# Interface changes in a nanobody against a PepSY domain-containing protein

The target is a PepSY domain-containing protein from Lentisphaerota, or possibly one domain of it: MDQKGIPSDIVRKLMSEYAKCHLSEVDIRPERPSNCNTYLPTLEPCWYVYVPWGDGKIALRSSRVIIMSKATGKILYEGGAGDEG

The starting nanobody, numbered sequentially along its chain, is: EVQLVESGGGLVEAGGSLRLSCVASGLTLMFFDVAWFRQVPGQEREFVSHIEVLDGSTYYADSVKGRFTISRDNAKNAMYLQMNELKPDDTAVYYCAAGTYGGDDIGDPEEYDFWGQGTQVTVSS

Computed backbone of the complex, before any changes:
């Protein structure tokens, strides 16, 4: 099919290893979610990868998101999604 | 901008060793199959070695098995080729390459999307 760039199944496996979490805890979005409020001045297609913080802190913080280029895998942003309020 | 930059080539006597490096910018190597190829003028590029993205499995051309070792360091966004027991037949320009998952023929240069400019390795006797 018209799969362009790094496939999501590769992203899921490697991001679970990168973030040290279960595969089931990796939530991959092919488009910017409406509640993702990070500033990202690029127009290139990205994967929006939601993973746990893994530091045991309470759940009142923003979701953790890793935004990466579909074509190159370059991580353009890693941090809070700004979705907690 | 994607760049793959090879280094570590040079002149070495037969039986010697060299370590080639390939540093990527604009591209995160851990998400790609990575490989080394080599080319002698007037010949097609020859497969040397490959690291599979999903499981990290390594593969080698028969002519280099037991003498060459491919590796990568994801923290440095780099890959390497350790070349031991070098022979005059190993003389070539060495290229690093990266390609997206899903290729069936790791020895086919068309399975790789990004290429370095090459580093010369010359083995004298």
């Amino acid at each position: 099919m018209d799969q362009k760039g790094i496939p999501s199944d590769i992203v899921r496996k490697l991001m679970s290893e990168y973030a040290k979490c279960h595969l089931s805890e990796v939530d991959i979005r092919p488009e910017r979610p409406s509640n993702c409020n990070t500033y990202l001045p690029t127009l290139e297609p990205c994967w929006y990868v939601y993973v746990p913080w893994g530091d045991g802190k309470i759940a009142l913080r923003s979701s953790r998101v890793i935004i990466m280029s579909k074509a190159t895998g370059k991580i353009l942003y890693e941090g809070g999604a700004g979705d907690e309020g | 901008e994607v760049q793959l930059v090879e280094s570590g080539g040079g002149l070495v006597e037969a039986g010697g060793s060299l370590r080639l490096s390939c540093v990527a910018s604009g591209l995160t190597l851990m998400f790609f199959d990575v490989a080394w190829f080599r080319q002698v003028p007037g010949q097609e590029r020859e497969f040397v070695s490959h690291i599979e993205v999903l499981d990290g499995s390594t593969y080698y051309a028969d002519s280099v098995k037991g003498r060459f070792t491919i590796s990568r360091d994801n923290a440095k966004n780099a890959m390497y080729l350790q070349m031991n027991e070098l022979k005059p037949d190993d003389t070539a320009v060495y290229y690093c390459a990266a390609g997206t998952y899903g290729g069936d023929d790791i020895g086919d240069p068309e399975e790789y999307d990004f290429w370095g400019q090459g580093t010369q390795v010359t083995v004298s006797s």

All structures and shifts in binding described here are computational predictions, not measurements.

## The CDR1 and CDR3 contacts

The first mutant of the binder combines G26F, F32W and F114L. In the starting design, F32 rests against target I6 and T72, while G26 and F114 only graze target T72 and A71, respectively. Predicted affinity is lower, and the start remains the running best. The mutant cannot be placed reliably on the target. The larger rings may crowd the area around target T72, but no single change can be blamed.

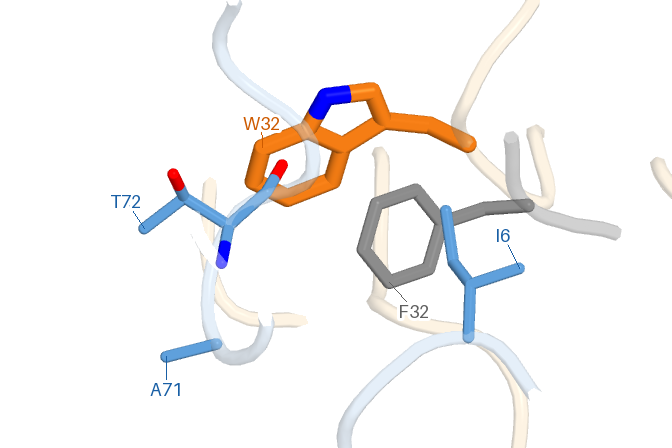
F32W beside target I6, A71 and T72, with the old side chain in gray, the new one in orange and target residues in blue. These views use one predicted model apiece and draw its polar contacts as dashes; the text counts only contacts that most of the models share.

T28F replaces a threonine that lies against target G73 and hydrogen-bonds to the backbone of target T72, G73 and K74. The change is expected to hurt and is dropped. No dependable binding geometry emerges, plausibly because a bulky, nonpolar ring fits poorly so close to the target's backbone.

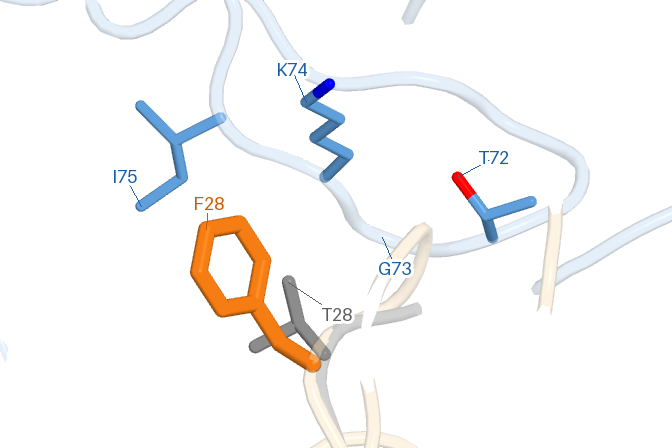
T28F laid onto the earlier design's pose, with target T72, G73, K74 and I75.

The next mutant carries L27N, T100N and Y101G. Binder L27 brushes target T72, T100 brushes target G5, and Y101 leans on target I10. It is predicted to bind worse than the start, and its placement is uncertain. Loss of nonpolar surface is one possible cause, although the changes cannot be separated.

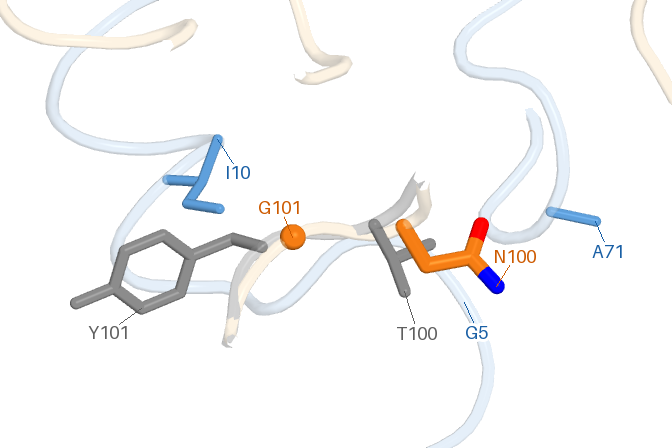
T100N and Y101G superimposed on the earlier design's pose, with target G5, I10 and A71.

F31R exchanges a ring that sits among target I6, L14, M15, M68 and G73. This is predicted to destabilize the complex, so F31 stays. The arginine's contacts are unresolved, but these largely hydrophobic surroundings probably offer a charged group little in return for the water it must shed.

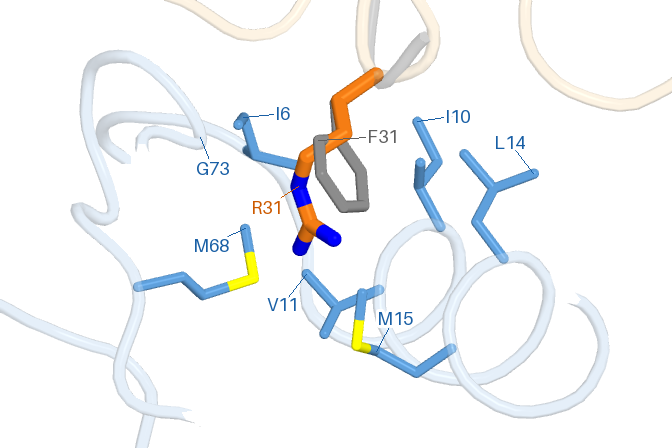
F31R laid onto the earlier design's pose, among target I6, I10, V11, L14, M15, M68 and G73.

G26D and T100V alter residues that only skim target T72 and G5, respectively. Predicted affinity is higher, and this mutant becomes the running best. D26 forms a salt bridge with target K74, and V100 settles against target G5 and P7. Binder L27 also closes onto target T72, and binder D113 gains a salt bridge with target K4. Replacing threonine's hydroxyl with a methyl may suit the nonpolar proline, but this comparison cannot divide the credit.

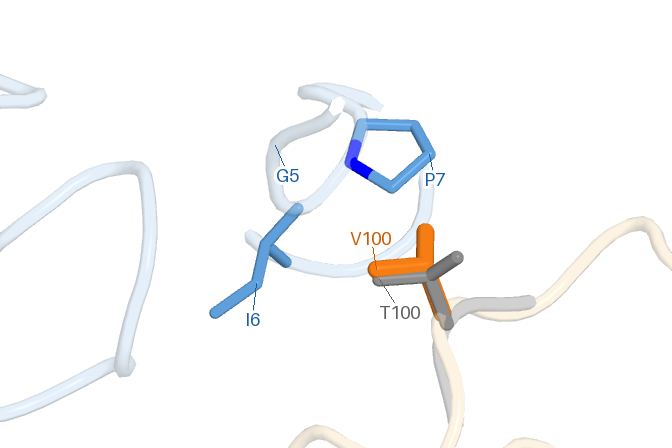
T100V beside target G5, I6 and P7.

## CDR1 and the target loop around T72

T28N acts on a threonine that, in the running best, makes a backbone-to-backbone hydrogen bond with target T72 and lies against target G73, bonding to its backbone too. The change is predicted to improve binding and is carried forward. N28 makes the same contacts, so these do not explain the gain. Taken with T28F, the result suggests a preference for a compact polar side chain.

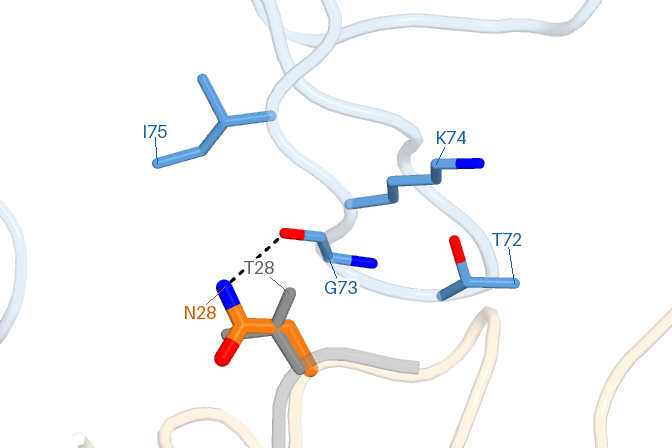
T28N alongside target T72, G73, K74 and I75.

F32H and Y101N together replace the ring against target I6 and T72 and the ring against target I10. The mutant is predicted to bind far worse and is set aside. No reliable arrangement of the complex is found. Histidine may be too polar for target I6, though a contribution from Y101N cannot be excluded.

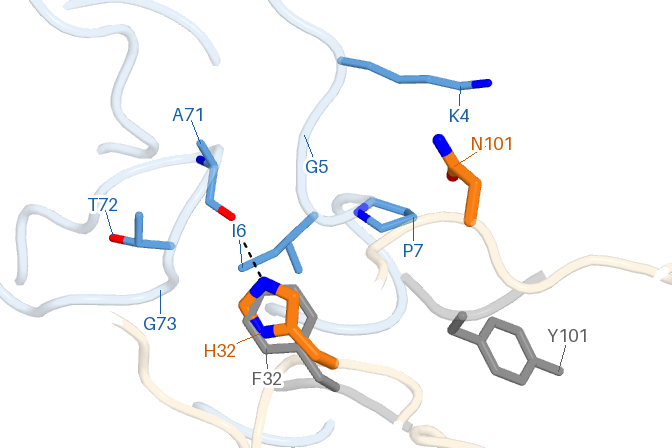
F32H and Y101N with target K4, G5, I6, P7, A71, T72 and G73.

F32Y alone adds a hydroxyl to the ring that meets target I6 and T72. Predicted affinity is much lower, and phenylalanine is retained. The mutant's orientation is uncertain, but so large an effect from one added group suggests a snug site with little tolerance for extra length or polarity.

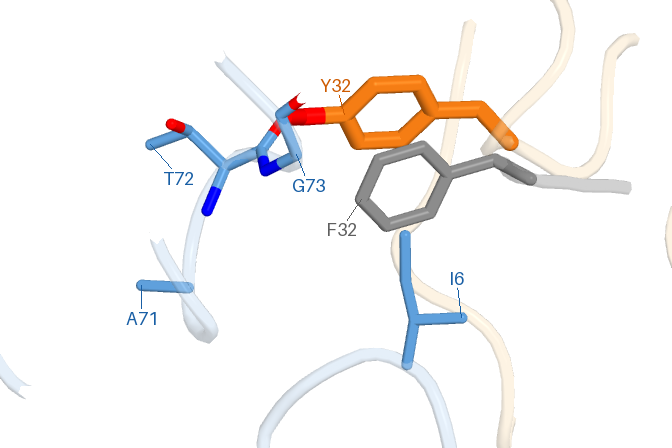
F32Y near target I6, A71, T72 and G73.

Another mutant joins D26G, N28D and M30I. Beforehand, D26 pairs with target K74, N28 bonds to the backbone of target T72 and G73, and M30 only just reaches target L14. The combination is predicted to destabilize the complex severely and is not kept. Its contacts cannot be assigned with confidence. A carboxylate at position 28 may be unwelcome near backbone carbonyls, to which it cannot donate a hydrogen bond, but the flexible glycine or branched isoleucine could also matter.

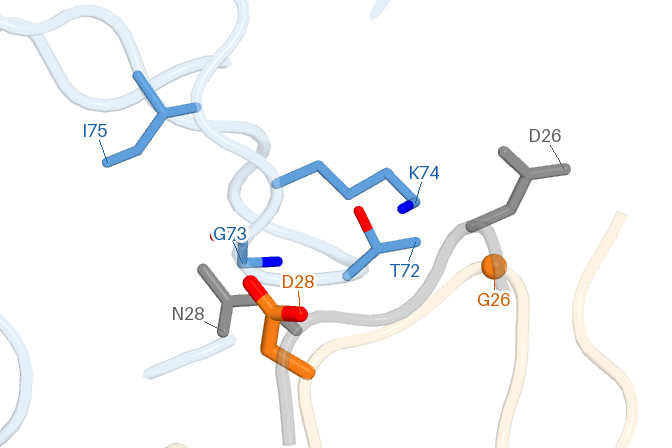
N28D and D26G with target T72, G73, K74 and I75.

## The target helix and the rim of the site

F31N comes paired with L54I. Binder F31 occupies the patch of target I6, L14, M15, M68 and G73, while L54 in CDR2 touches target I10 and K13 and hydrogen-bonds through its backbone to the latter. The pair is expected to hurt greatly, leaving the running best unchanged. No convincing pose results. As with F31R, a polar group in the hydrophobic patch is a likely cause, though the share due to L54I is unknown.

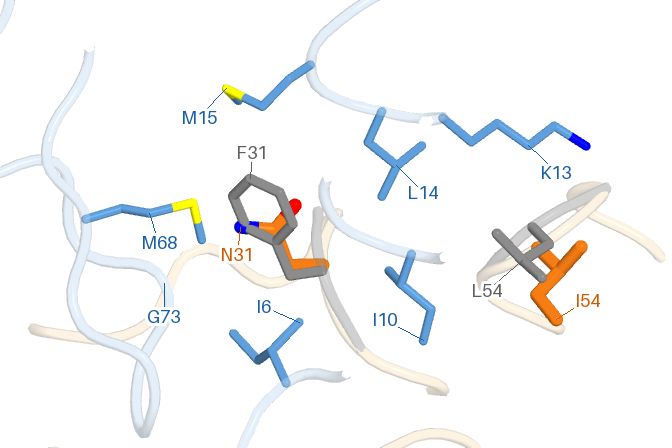
F31N and L54I overlaid on the earlier design's pose, with target I6, I10, K13, L14, M15, M68 and G73.

V53H and Y101R both change residues that rest on target I10. They are predicted to impair binding, and neither is adopted. H53 still meets target I10 and binder V100 gains contact with target I6, but R101 finds no lasting partner. Histidine may match isoleucine less well than valine does, or added positive charge may be unfavorable at a site bearing target K4 and K13.

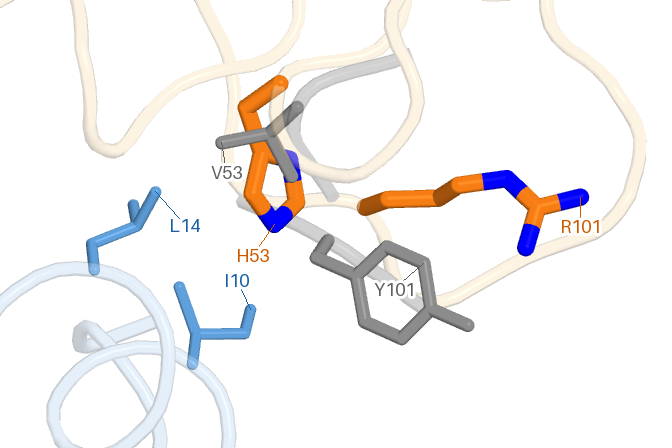
Y101R and V53H with target I10 and L14.

D26N removes the charge from the binder's partner for target K74. Predicted affinity is essentially unchanged, and the running best keeps D26. The asparagine makes only glancing contact with target T72 and K74. The salt bridge therefore seems to add little, which points toward T100V as a source of the earlier joint gain without isolating it.

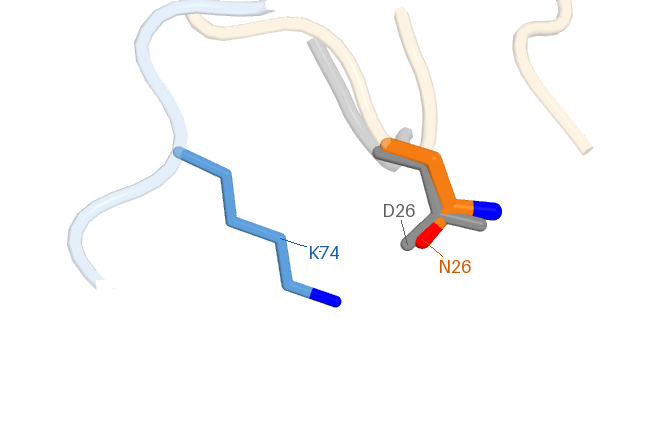
D26N beside target K74.

V53G strips away a side chain that lies on target I10. This mutant is predicted to bind worse, so valine stays. G53 has no persistent contact with the target, and binder L54 loses its backbone hydrogen bond to target K13. Valine probably supplies useful nonpolar packing, and may also hold CDR2 steadier than glycine can.

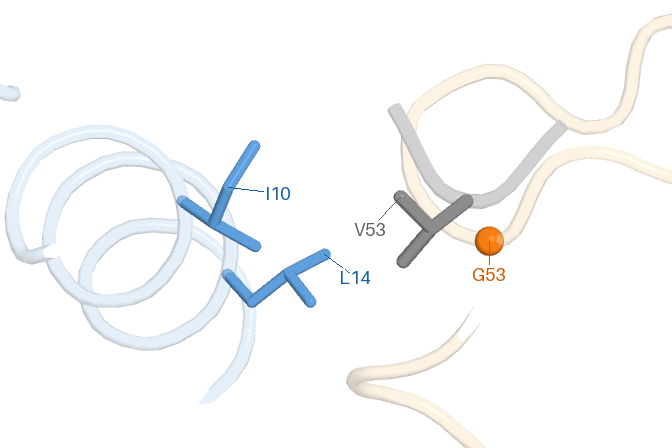
V53G near target I10 and L14.

V34L and Y101D change, respectively, a residue with no regular target contact and the tyrosine on target I10. Together they are predicted to stabilize the complex, and both enter the running best. Neither new side chain touches the target consistently in this mutant. Binder L54, however, gains packing against target L14 while losing its hydrogen bond to target K13. Leucine may adjust the loops from within, or aspartate may complement the site's lysines, but neither effect is isolated.

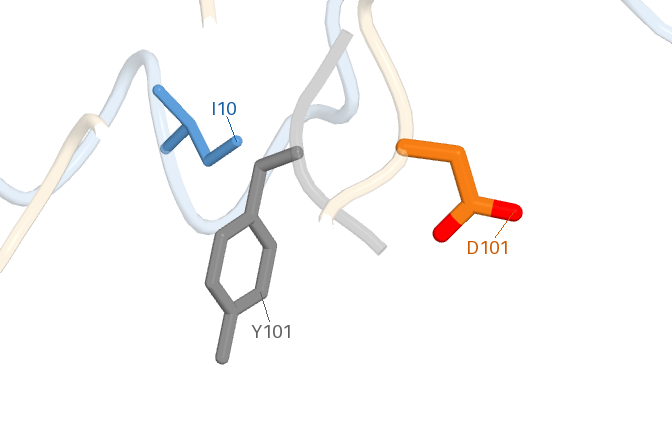
Y101D with target I10.

## The binder loops at and beyond the contact surface

D33N, S57T and G103M fall in CDR1, CDR2 and CDR3, all at positions without sustained target contact. This set is expected to help and is carried forward. The new residues also stay clear of the target, so the contacts offer no explanation. An indirect effect on loop shape or charge is possible.

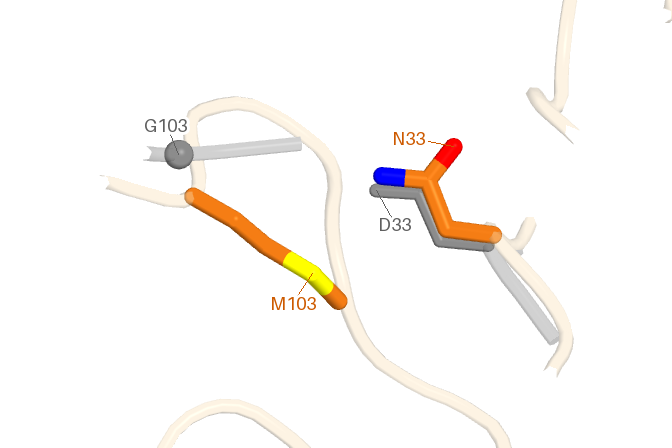
D33N and G103M, with no target residue close enough to be drawn.

F32Y is now made in this newer background, where the phenylalanine still rests against target I6 and T72. It is predicted to impair binding sharply and is discarded. Y32 keeps that packing and adds a hydrogen bond to the backbone of target A71, but binder V100 loses contact with target G5. The new bond apparently fails to repay the cost of accommodating the hydroxyl, which may include displacing CDR3.

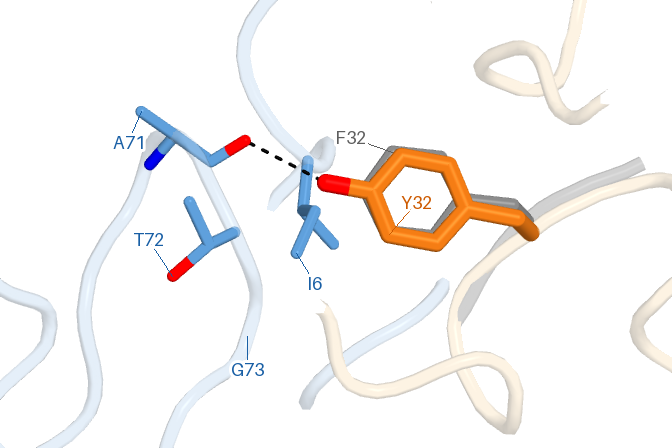
F32Y with target I6, A71, T72 and G73.

## The interface as a whole

The best design overall carries G26D, T28N, D33N, V34L, S57T, T100V, Y101D and G103M: EVQLVESGGGLVEAGGSLRLSCVASDLNLMFFNLAWFRQVPGQEREFVSHIEVLDGTTYYADSVKGRFTISRDNAKNAMYLQMNELKPDDTAVYYCAAGVDGMDDIGDPEEYDFWGQGTQVTVSS

Its predicted affinity is far higher than that of the start, and its interface is modelled with moderate confidence. In this final structure, binder M30 lies against target L14, V100 against target K4 and G5, and D101 against target I10, a contact that is not steady when the aspartate first appears.

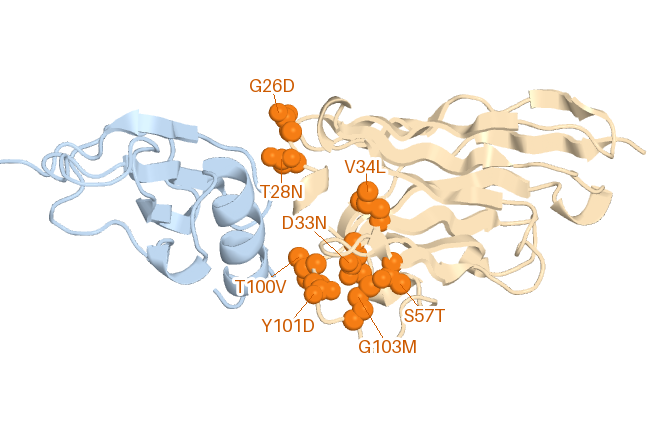
The whole final complex, with the target in pale blue, the binder in pale orange and side chains that differ from the start as orange spheres.

The predictions favor a binder anchored by CDR1, with F31 in the hydrophobic patch around target I6, L14, M15 and M68, and F32 against target I6 and T72. Beside them, position 28 does best with a compact, neutral, polar residue, asparagine among those tried, along the backbone of target T72 and G73. Aliphatic side chains at binder positions 53 and 54 cover the target helix around I10, and valine at 100 suits the target loop around G5. Binder D26 and D113 pair with target K74 and K4, although the charge at 26 appears dispensable, as does the ring at 101.

The predictions disfavor polar or charged residues at binder position 31, a bulky ring at 28 and removal of the side chain at 53. They also favor leaving F32 alone: every mutant that alters it is predicted to bind worse, even when tyrosine gains a hydrogen bond.